Target: a DUF6252 family protein from Aquimarina, possibly a single domain of it: MKKFLLLFVIVSVLSSCSKDDDSSAISFGRATLKIGSVEKVFTQANSFNNGVLTLGNTEEEIAGLFFPIPTTFPITYDMDTEDIITGHYIIGGKRYNATNGILGIGKMGSLTITITAYSNSKISGTFEFIAISDDGEEIHVQQGVFDEIPDLDSIID

Starting minibinder: DSDAELIIKRFKEAKDTLQDLEKKAKKKMKKVKKLSEKEKKAIEKFLRFAKDPSNRLERMIKKLKKR

Computed backbone of the complex, before any changes:
Amino acid sequence: MKKFLLLFVIVSVLSSCSKDDDSSAISFGRATLKIGSVEKVFTQANSFNNGVLTLGNTEEEIAGLFFPIPTTFPITYDMDTEDIITGHYIIGGKRYNATNGILGIGKMGSLTITITAYSNSKISGTFEFIAISDDGEEIHVQQGVFDEIPDLDSIID
Amino acid sequence: DSDAELIIKRFKEAKDTLQDLEKKAKKKMKKVKKLSEKEKKAIEKFLRFAKDPSNRLERMIKKLKKR
Repeated sequence: MKKFLLLFVIVSVLSSCSKDDDSSAISFGRATLKIGSVEKVFTQANSFNNGVLTLGNTEEEIAGLFFPIPTTFPITYDMDTEDIITGHYIIGGKRYNATNGILGIGKMGSLTITITAYSNSKISGTFEFIAISDDGEEIHVQQGVFDEIPDLDSIID
Repeated sequence: DSDAELIIKRFKEAKDTLQDLEKKAKKKMKKVKKLSEKEKKAIEKFLRFAKDPSNRLERMIKKLKKR
């Protein structure tokens, strides 16, 4: 019986659990994007189950992506992708959505997502989209970049 | 924990976005008096897509609330 290996694993887990009382145990990643010439920085970036990316900075701006779980890297999803992808931006309480939809039903704007890597339970990639509000206003998100965003599904469970 | 609360807020917004897209798809389906079989299958696929991520986000929110 390997009691010292079990003790080592338990000590490592307890150290992580002790840091759960410290906010740094649930860590954020960082992502950036541009709207026009303005760079936006999102310091509250998380991933979930390697298919959801959420980006926050203050309570006023939120962005996010939904995409299929990648099986190869790099992989690019776009408006011609068979599986559904979405992107969104929320500012001033107004929601803008982009999706490749299917056969024109639910299709909105444009969206390209490239996942460049997944390693050490962290995801990296790029994106761009044109998202549309209910009243037809567009927001053009360019040069989206996220690097080593923690995948919370592998950490919390 | 303040970081967990921020993550919960972000996941709730992501869930609300999926619910908004689902509502739009259902509304468009109700307005079309005649749908081809290809269109019906496409709407069903979209609705299944939106449901699975939303359910997983809801479960994660519950885990974060338990601390």

All structures here are computed, and every effect on binding is a model's judgement of the interface rather than a measurement.

## Mutant 1: I43D/K63E/L64F

What does I43D/K63E/L64F do in the binder's second helix?

Prediction: Binding is essentially unchanged, so the starting sequence remains the working design. D43 reaches the target where isoleucine had no steady contact, hydrogen bonding to the backbone of L103 and G104. However, E63 gives up lysine's contacts with target I156 and D157, and the side chain at 64 trades target I156 for I26. Gains and losses may cancel.

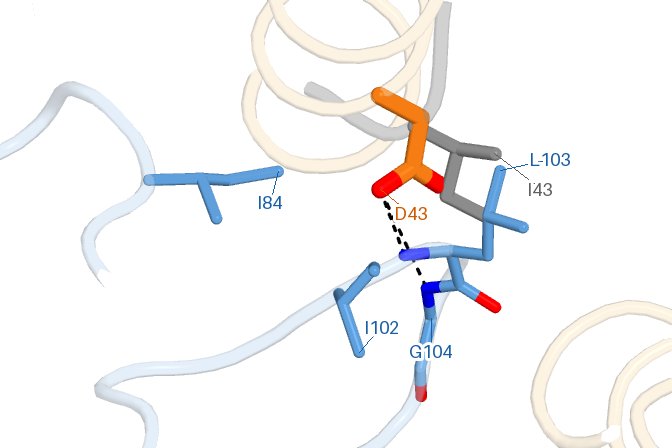
I43D near target I102, L103 and G104, with the old side chain gray, the new one orange and target residues blue. Throughout, dashed lines are the polar contacts of just the one model drawn; a bond that most other predictions lack is treated as absent in the text.

## Mutant 2: D3K

How does D3K, early in the first helix, affect binding?

Prediction: The mutant is more likely to bind, by the model, and becomes the working design. Aspartate lay against target F28. Lysine keeps that contact, adds target I26 and hydrogen bonds to its backbone as the binder repositions. Its longer chain and hydrogen-donating tip probably suit this loop.

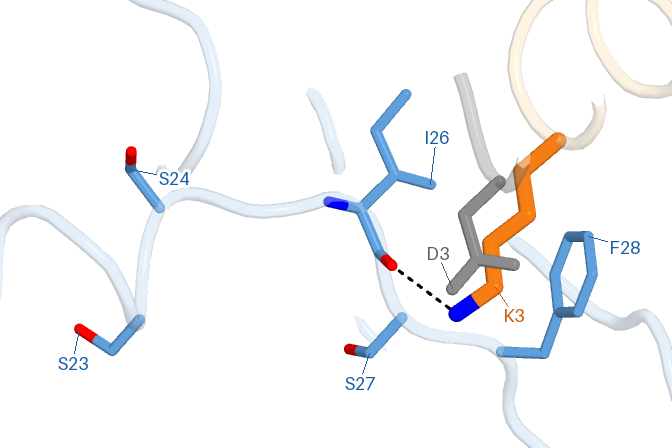
D3K beside target I26, S27 and F28.

## Mutant 3: I7M/F11L/L21Y

What follows from I7M/F11L/L21Y along the first helix?

Prediction: Binding is reduced, and the working design stands. M7 keeps isoleucine's partners, while Y21 leaves target I84 for T86, N97 and the A98 backbone. F11 covered target F48, T54 and L152, but the smaller leucine reaches only F48. That loss is a plausible cause, though the mutations are not separated.

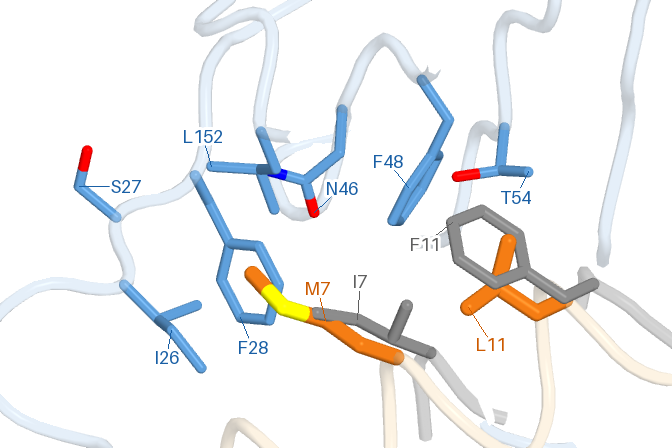
I7M and F11L among target I26, F28, F48, T54 and L152.

## Mutant 4: L21F/R56G/M60R

How does the binder fare with L21F/R56G/M60R?

Prediction: It binds far worse, with no reliable placement on the target, and is set aside. R56 had a hydrogen bond to target N49 and a salt bridge to D153, both beyond glycine's reach. M60 lay among target F48, L152 and I156, a greasy patch likely to resist arginine's charge. L21F's share is unknown.

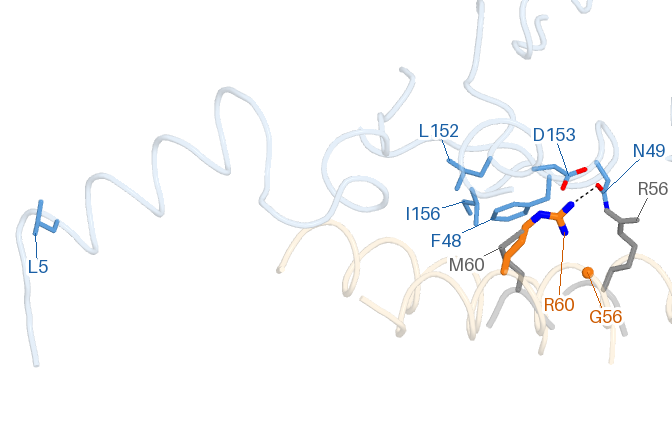
M60R and R56G near target F48, N49, L152, D153 and I156.

## Mutant 5: F11R

What happens with F11R alone?

Prediction: The mutant is less likely to bind, by the model, and is dropped. Phenylalanine rested on target F48, T54 and L152, whereas the arginine version finds no convincing arrangement. This mostly nonpolar site probably accommodates a charge poorly.

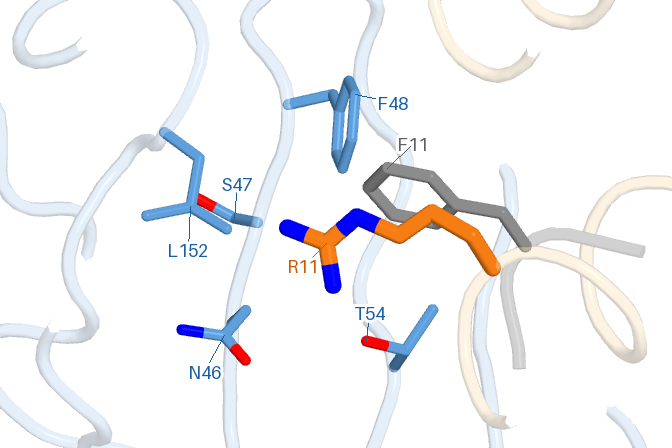
F11R facing target F48, T54 and L152.

## Mutant 6: I7V

What is the effect of I7V, which removes one carbon?

Prediction: Binding stays about level, and the working design keeps isoleucine. Valine holds target F28 and L152 but no longer reaches I26 or N46. The remaining hydrophobic contacts appear sufficient.

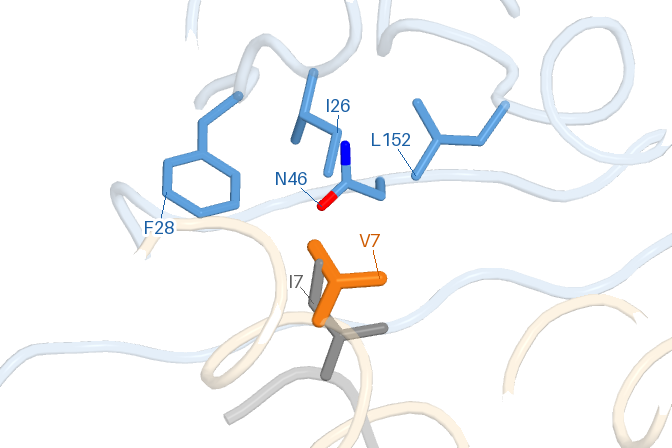
I7V with target I26, F28, N46 and L152.

## Mutant 7: L21F/K24A/F46Q

What does L21F/K24A/F46Q do across the two helices?

Prediction: Binding is improved, and all three mutations enter the working design. Q46 keeps phenylalanine's contacts with target I84 and I102 and adds a hydrogen bond to the G101 backbone. Residue 21 moves from target I84 and T99 to T86, while 24 only grazes the target in either form. As the binder resettles, its A14 and T17 meet target F66. No single mutation can be credited.

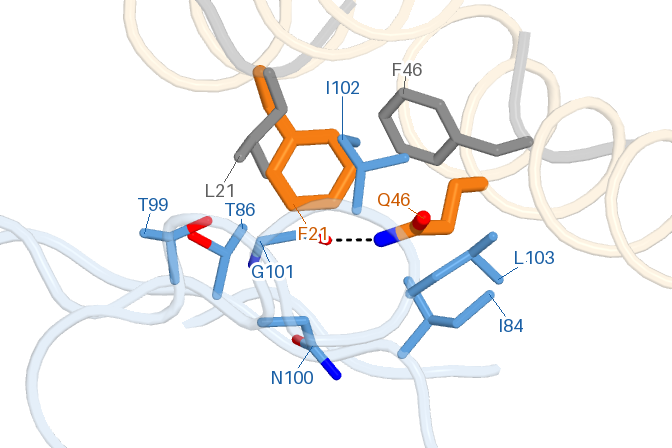
L21F and F46Q near target I84, T86, G101 and I102.

## Mutant 8: L6N

How does L6N change the picture?

Prediction: The mutant binds worse, so leucine stays. Asparagine still touches target F28 and adds a hydrogen bond to Q44, but binder R10 rearranges its bonds and binder Q46 loses its bond to target G101. Leucine may simply be the better partner for an aromatic ring.

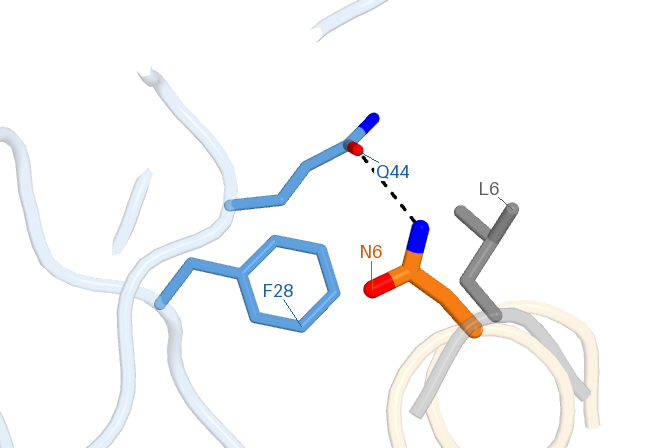
L6N beside target F28 and Q44.

## Mutant 9: F49Y

What comes of adding a hydroxyl through F49Y?

Prediction: Binding is reduced, and F49 is retained. Tyrosine keeps target F66 and I84 but exchanges T86 for P68 and D83. Its hydroxyl gains no hydrogen bond, so the added polarity may be a cost without a return.

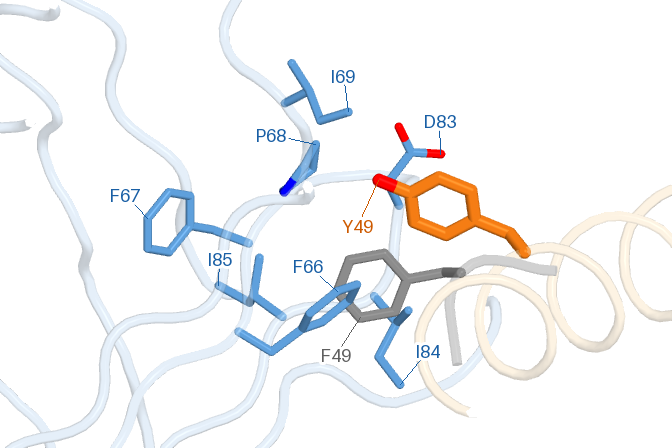
F49Y among target F66, P68, D83 and I84.

## Mutant 10: E13D/K28R/K63E

Where does E13D/K28R/K63E leave the design?

Prediction: It is far less likely to bind, by the model, and is discarded with no dependable complex. E13 touched target I90 and formed a salt bridge with R95, which the shorter aspartate may struggle to reach. K28 lay on target I102, and K63 bonded to the D157 backbone, where glutamate could be repelled. K63E also appeared in the neutral mutant 1, so blame is uncertain.

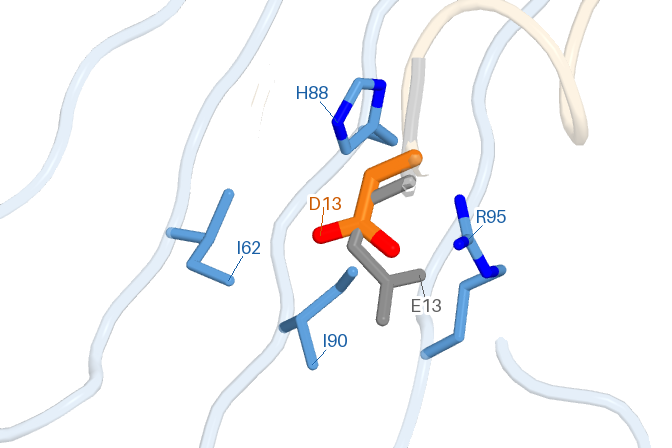
E13D near target H88, I90 and R95.

## Mutant 11: K3D/F11Y/Q46F

What results from K3D/F11Y/Q46F?

Prediction: Binding is sharply reduced, with no trustworthy docking, and the working design is unaltered. The two reversions remove side chains that bonded to the target backbone at I26 and G101. F11Y brings a hydroxyl to the largely hydrophobic site around target F48 and L152. Any of these could contribute.

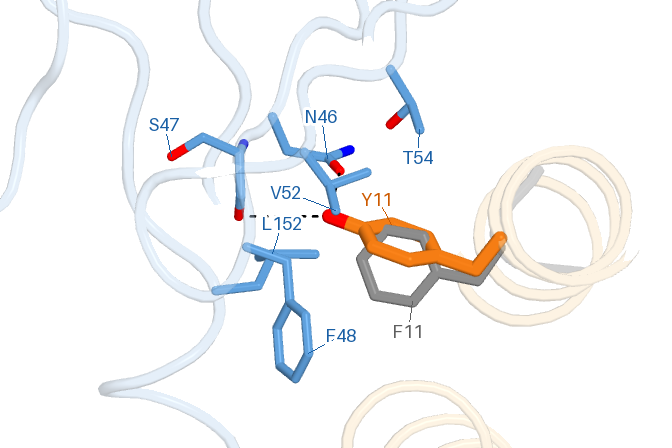
F11Y near target F48, V52, T54 and L152.

## Mutant 12: R67G

What does R67G do at the binder's last residue?

Prediction: The mutant binds far worse, so arginine stays. R67 rested against target I26, while glycine makes no lasting contact, and binder K63 also lets go of target D157. Arginine may secure this end of the binder, though the contacts only partly explain so large an effect.

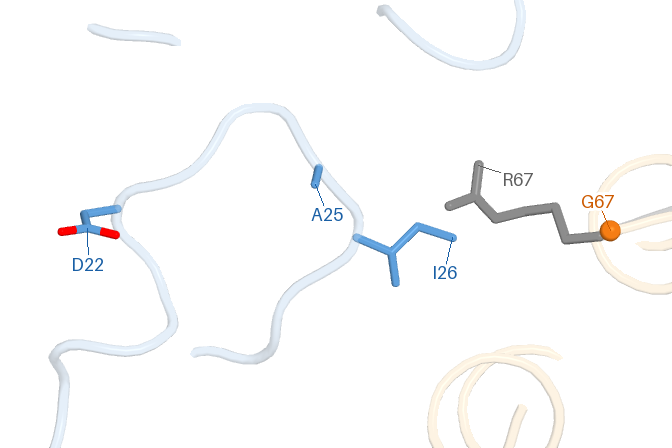
R67G beside target D22, A25 and I26.

## Mutant 13: R10Q

How does the first helix respond to R10Q?

Prediction: Binding is greatly improved, and Q10 joins the working design. Arginine bonded to target Q44 and the N57 backbone. Glutamine bonds to the Q44 backbone, N46 and T54, and binder L6 and I7 gain contacts nearby. R10 made similar bonds in mutant 8 without a net benefit, so glutamine's shorter, neutral side chain probably matters too.

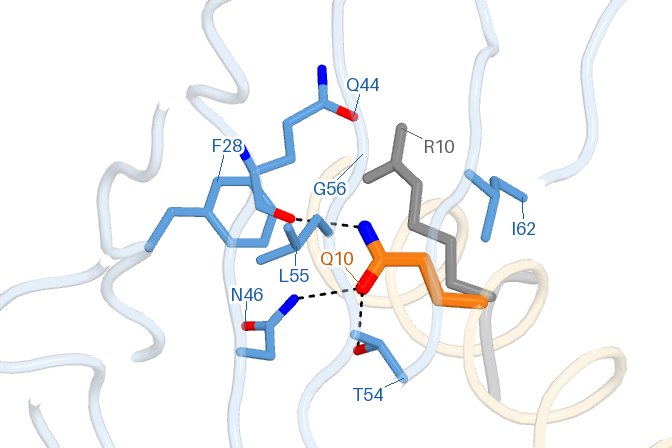
R10Q among target Q44, N46, T54 and I62.

## Mutant 14: D1N/I43Y/A50F

What is the outcome of D1N/I43Y/A50F?

Prediction: The mutant is more likely to bind, by the model, and takes over as the working design. F50 reaches target I84 and I102, where alanine had no steady contact, and residue 43 moves from target L103 to I102. Residue 1 loses a marginal touch on target I26. Aromatic cover for the isoleucines is a likely explanation, though no mutation is isolated.

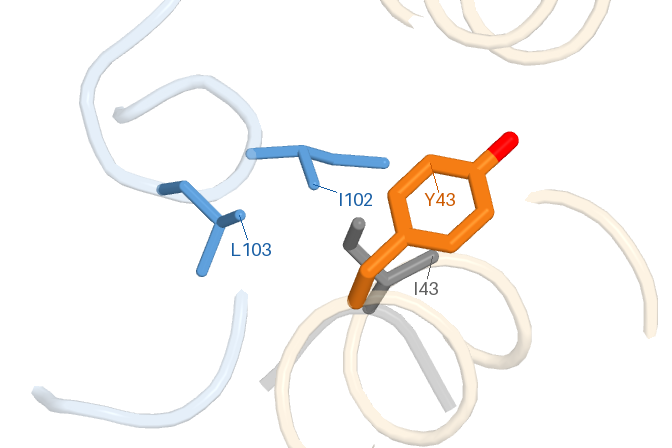
I43Y beside target I102 and L103.

## Mutant 15: Q46V/F50S/R56F

What does Q46V/F50S/R56F do to the second helix's interface?

Prediction: Binding is strongly reduced, and none of the three is kept. V46 loses target I102 and glutamine's bonds to the E82 and L103 backbone. S50 loses the contacts F50 made. F56 gains target L152, D153 and I156 but gives up the N49 hydrogen bond, and the binder moves. The losses appear to outweigh the new packing.

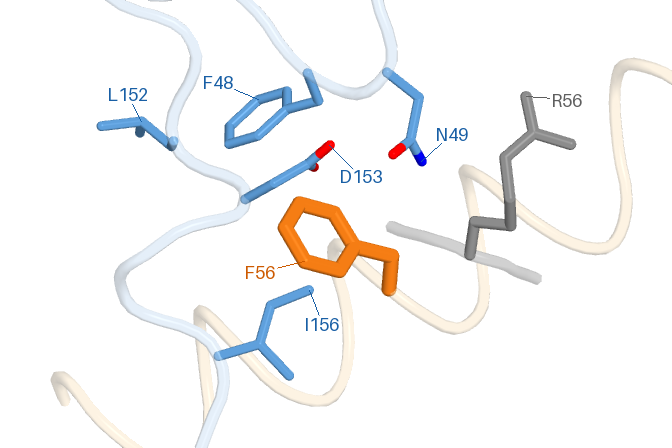
R56F near target F48, N49, L152, D153 and I156.

## Mutant 16: Q46F

What does Q46F do by itself?

Prediction: The mutant binds worse, and glutamine remains. Phenylalanine still meets target I84 and I102 and adds G101, but cannot replace the hydrogen bonds to the E82 and L103 backbone. This suggests the site rewards polar bonding alongside packing.

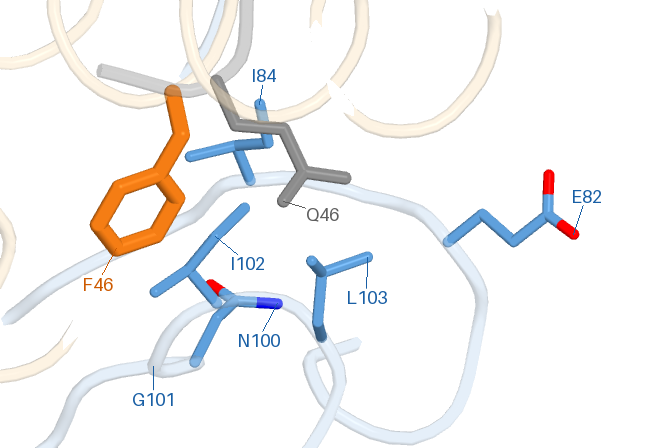
Q46F among target E82, I84, I102 and L103.

## The resulting design

Mutant 14 is the best overall, carrying D1N/D3K/R10Q/L21F/K24A/I43Y/F46Q/A50F. It is predicted to bind far better than the start, with a confidently modelled interface.

Final sequence: NSKAELIIKQFKEAKDTLQDFEKAAKKKMKKVKKLSEKEKKAYEKQLRFFKDPSNRLERMIKKLKKR

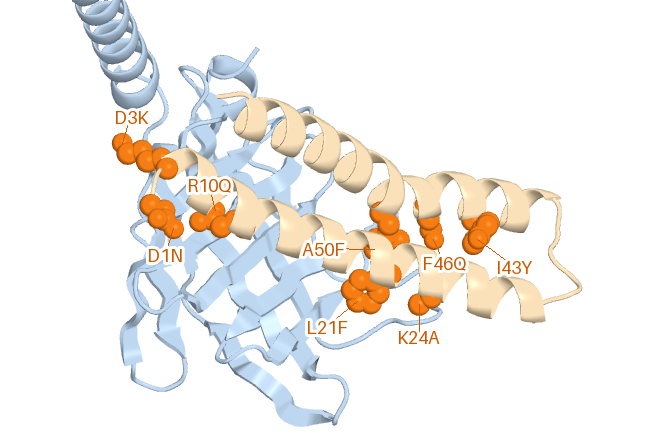
The final complex, with the target pale blue, the binder pale orange and side chains that differ from the start as orange spheres.

## What this target wants

The predictions favor hydrophobic side chains over the target's F28, F48 and L152: leucine at binder position 6, isoleucine or valine at 7, phenylalanine at 11 and, less certainly, methionine at 60. Around target I84 and I102 they favor phenylalanine at 49, with F50 and Y43 supported as part of a group.

They also favor well-placed polar groups: glutamine at 10 for target Q44, N46 and T54, glutamine at 46 for the nearby loop backbone, and lysine at 3 for the I26 backbone. R67 is worth keeping. So, tentatively, are E13 against target R95 and R56 against N49, both changed only in combinations.

The predictions argue against a charge at binder position 11, asparagine at 6, tyrosine at 49, glycine at 67, and trading the hydrogen bonds at 46 for hydrophobic contact alone.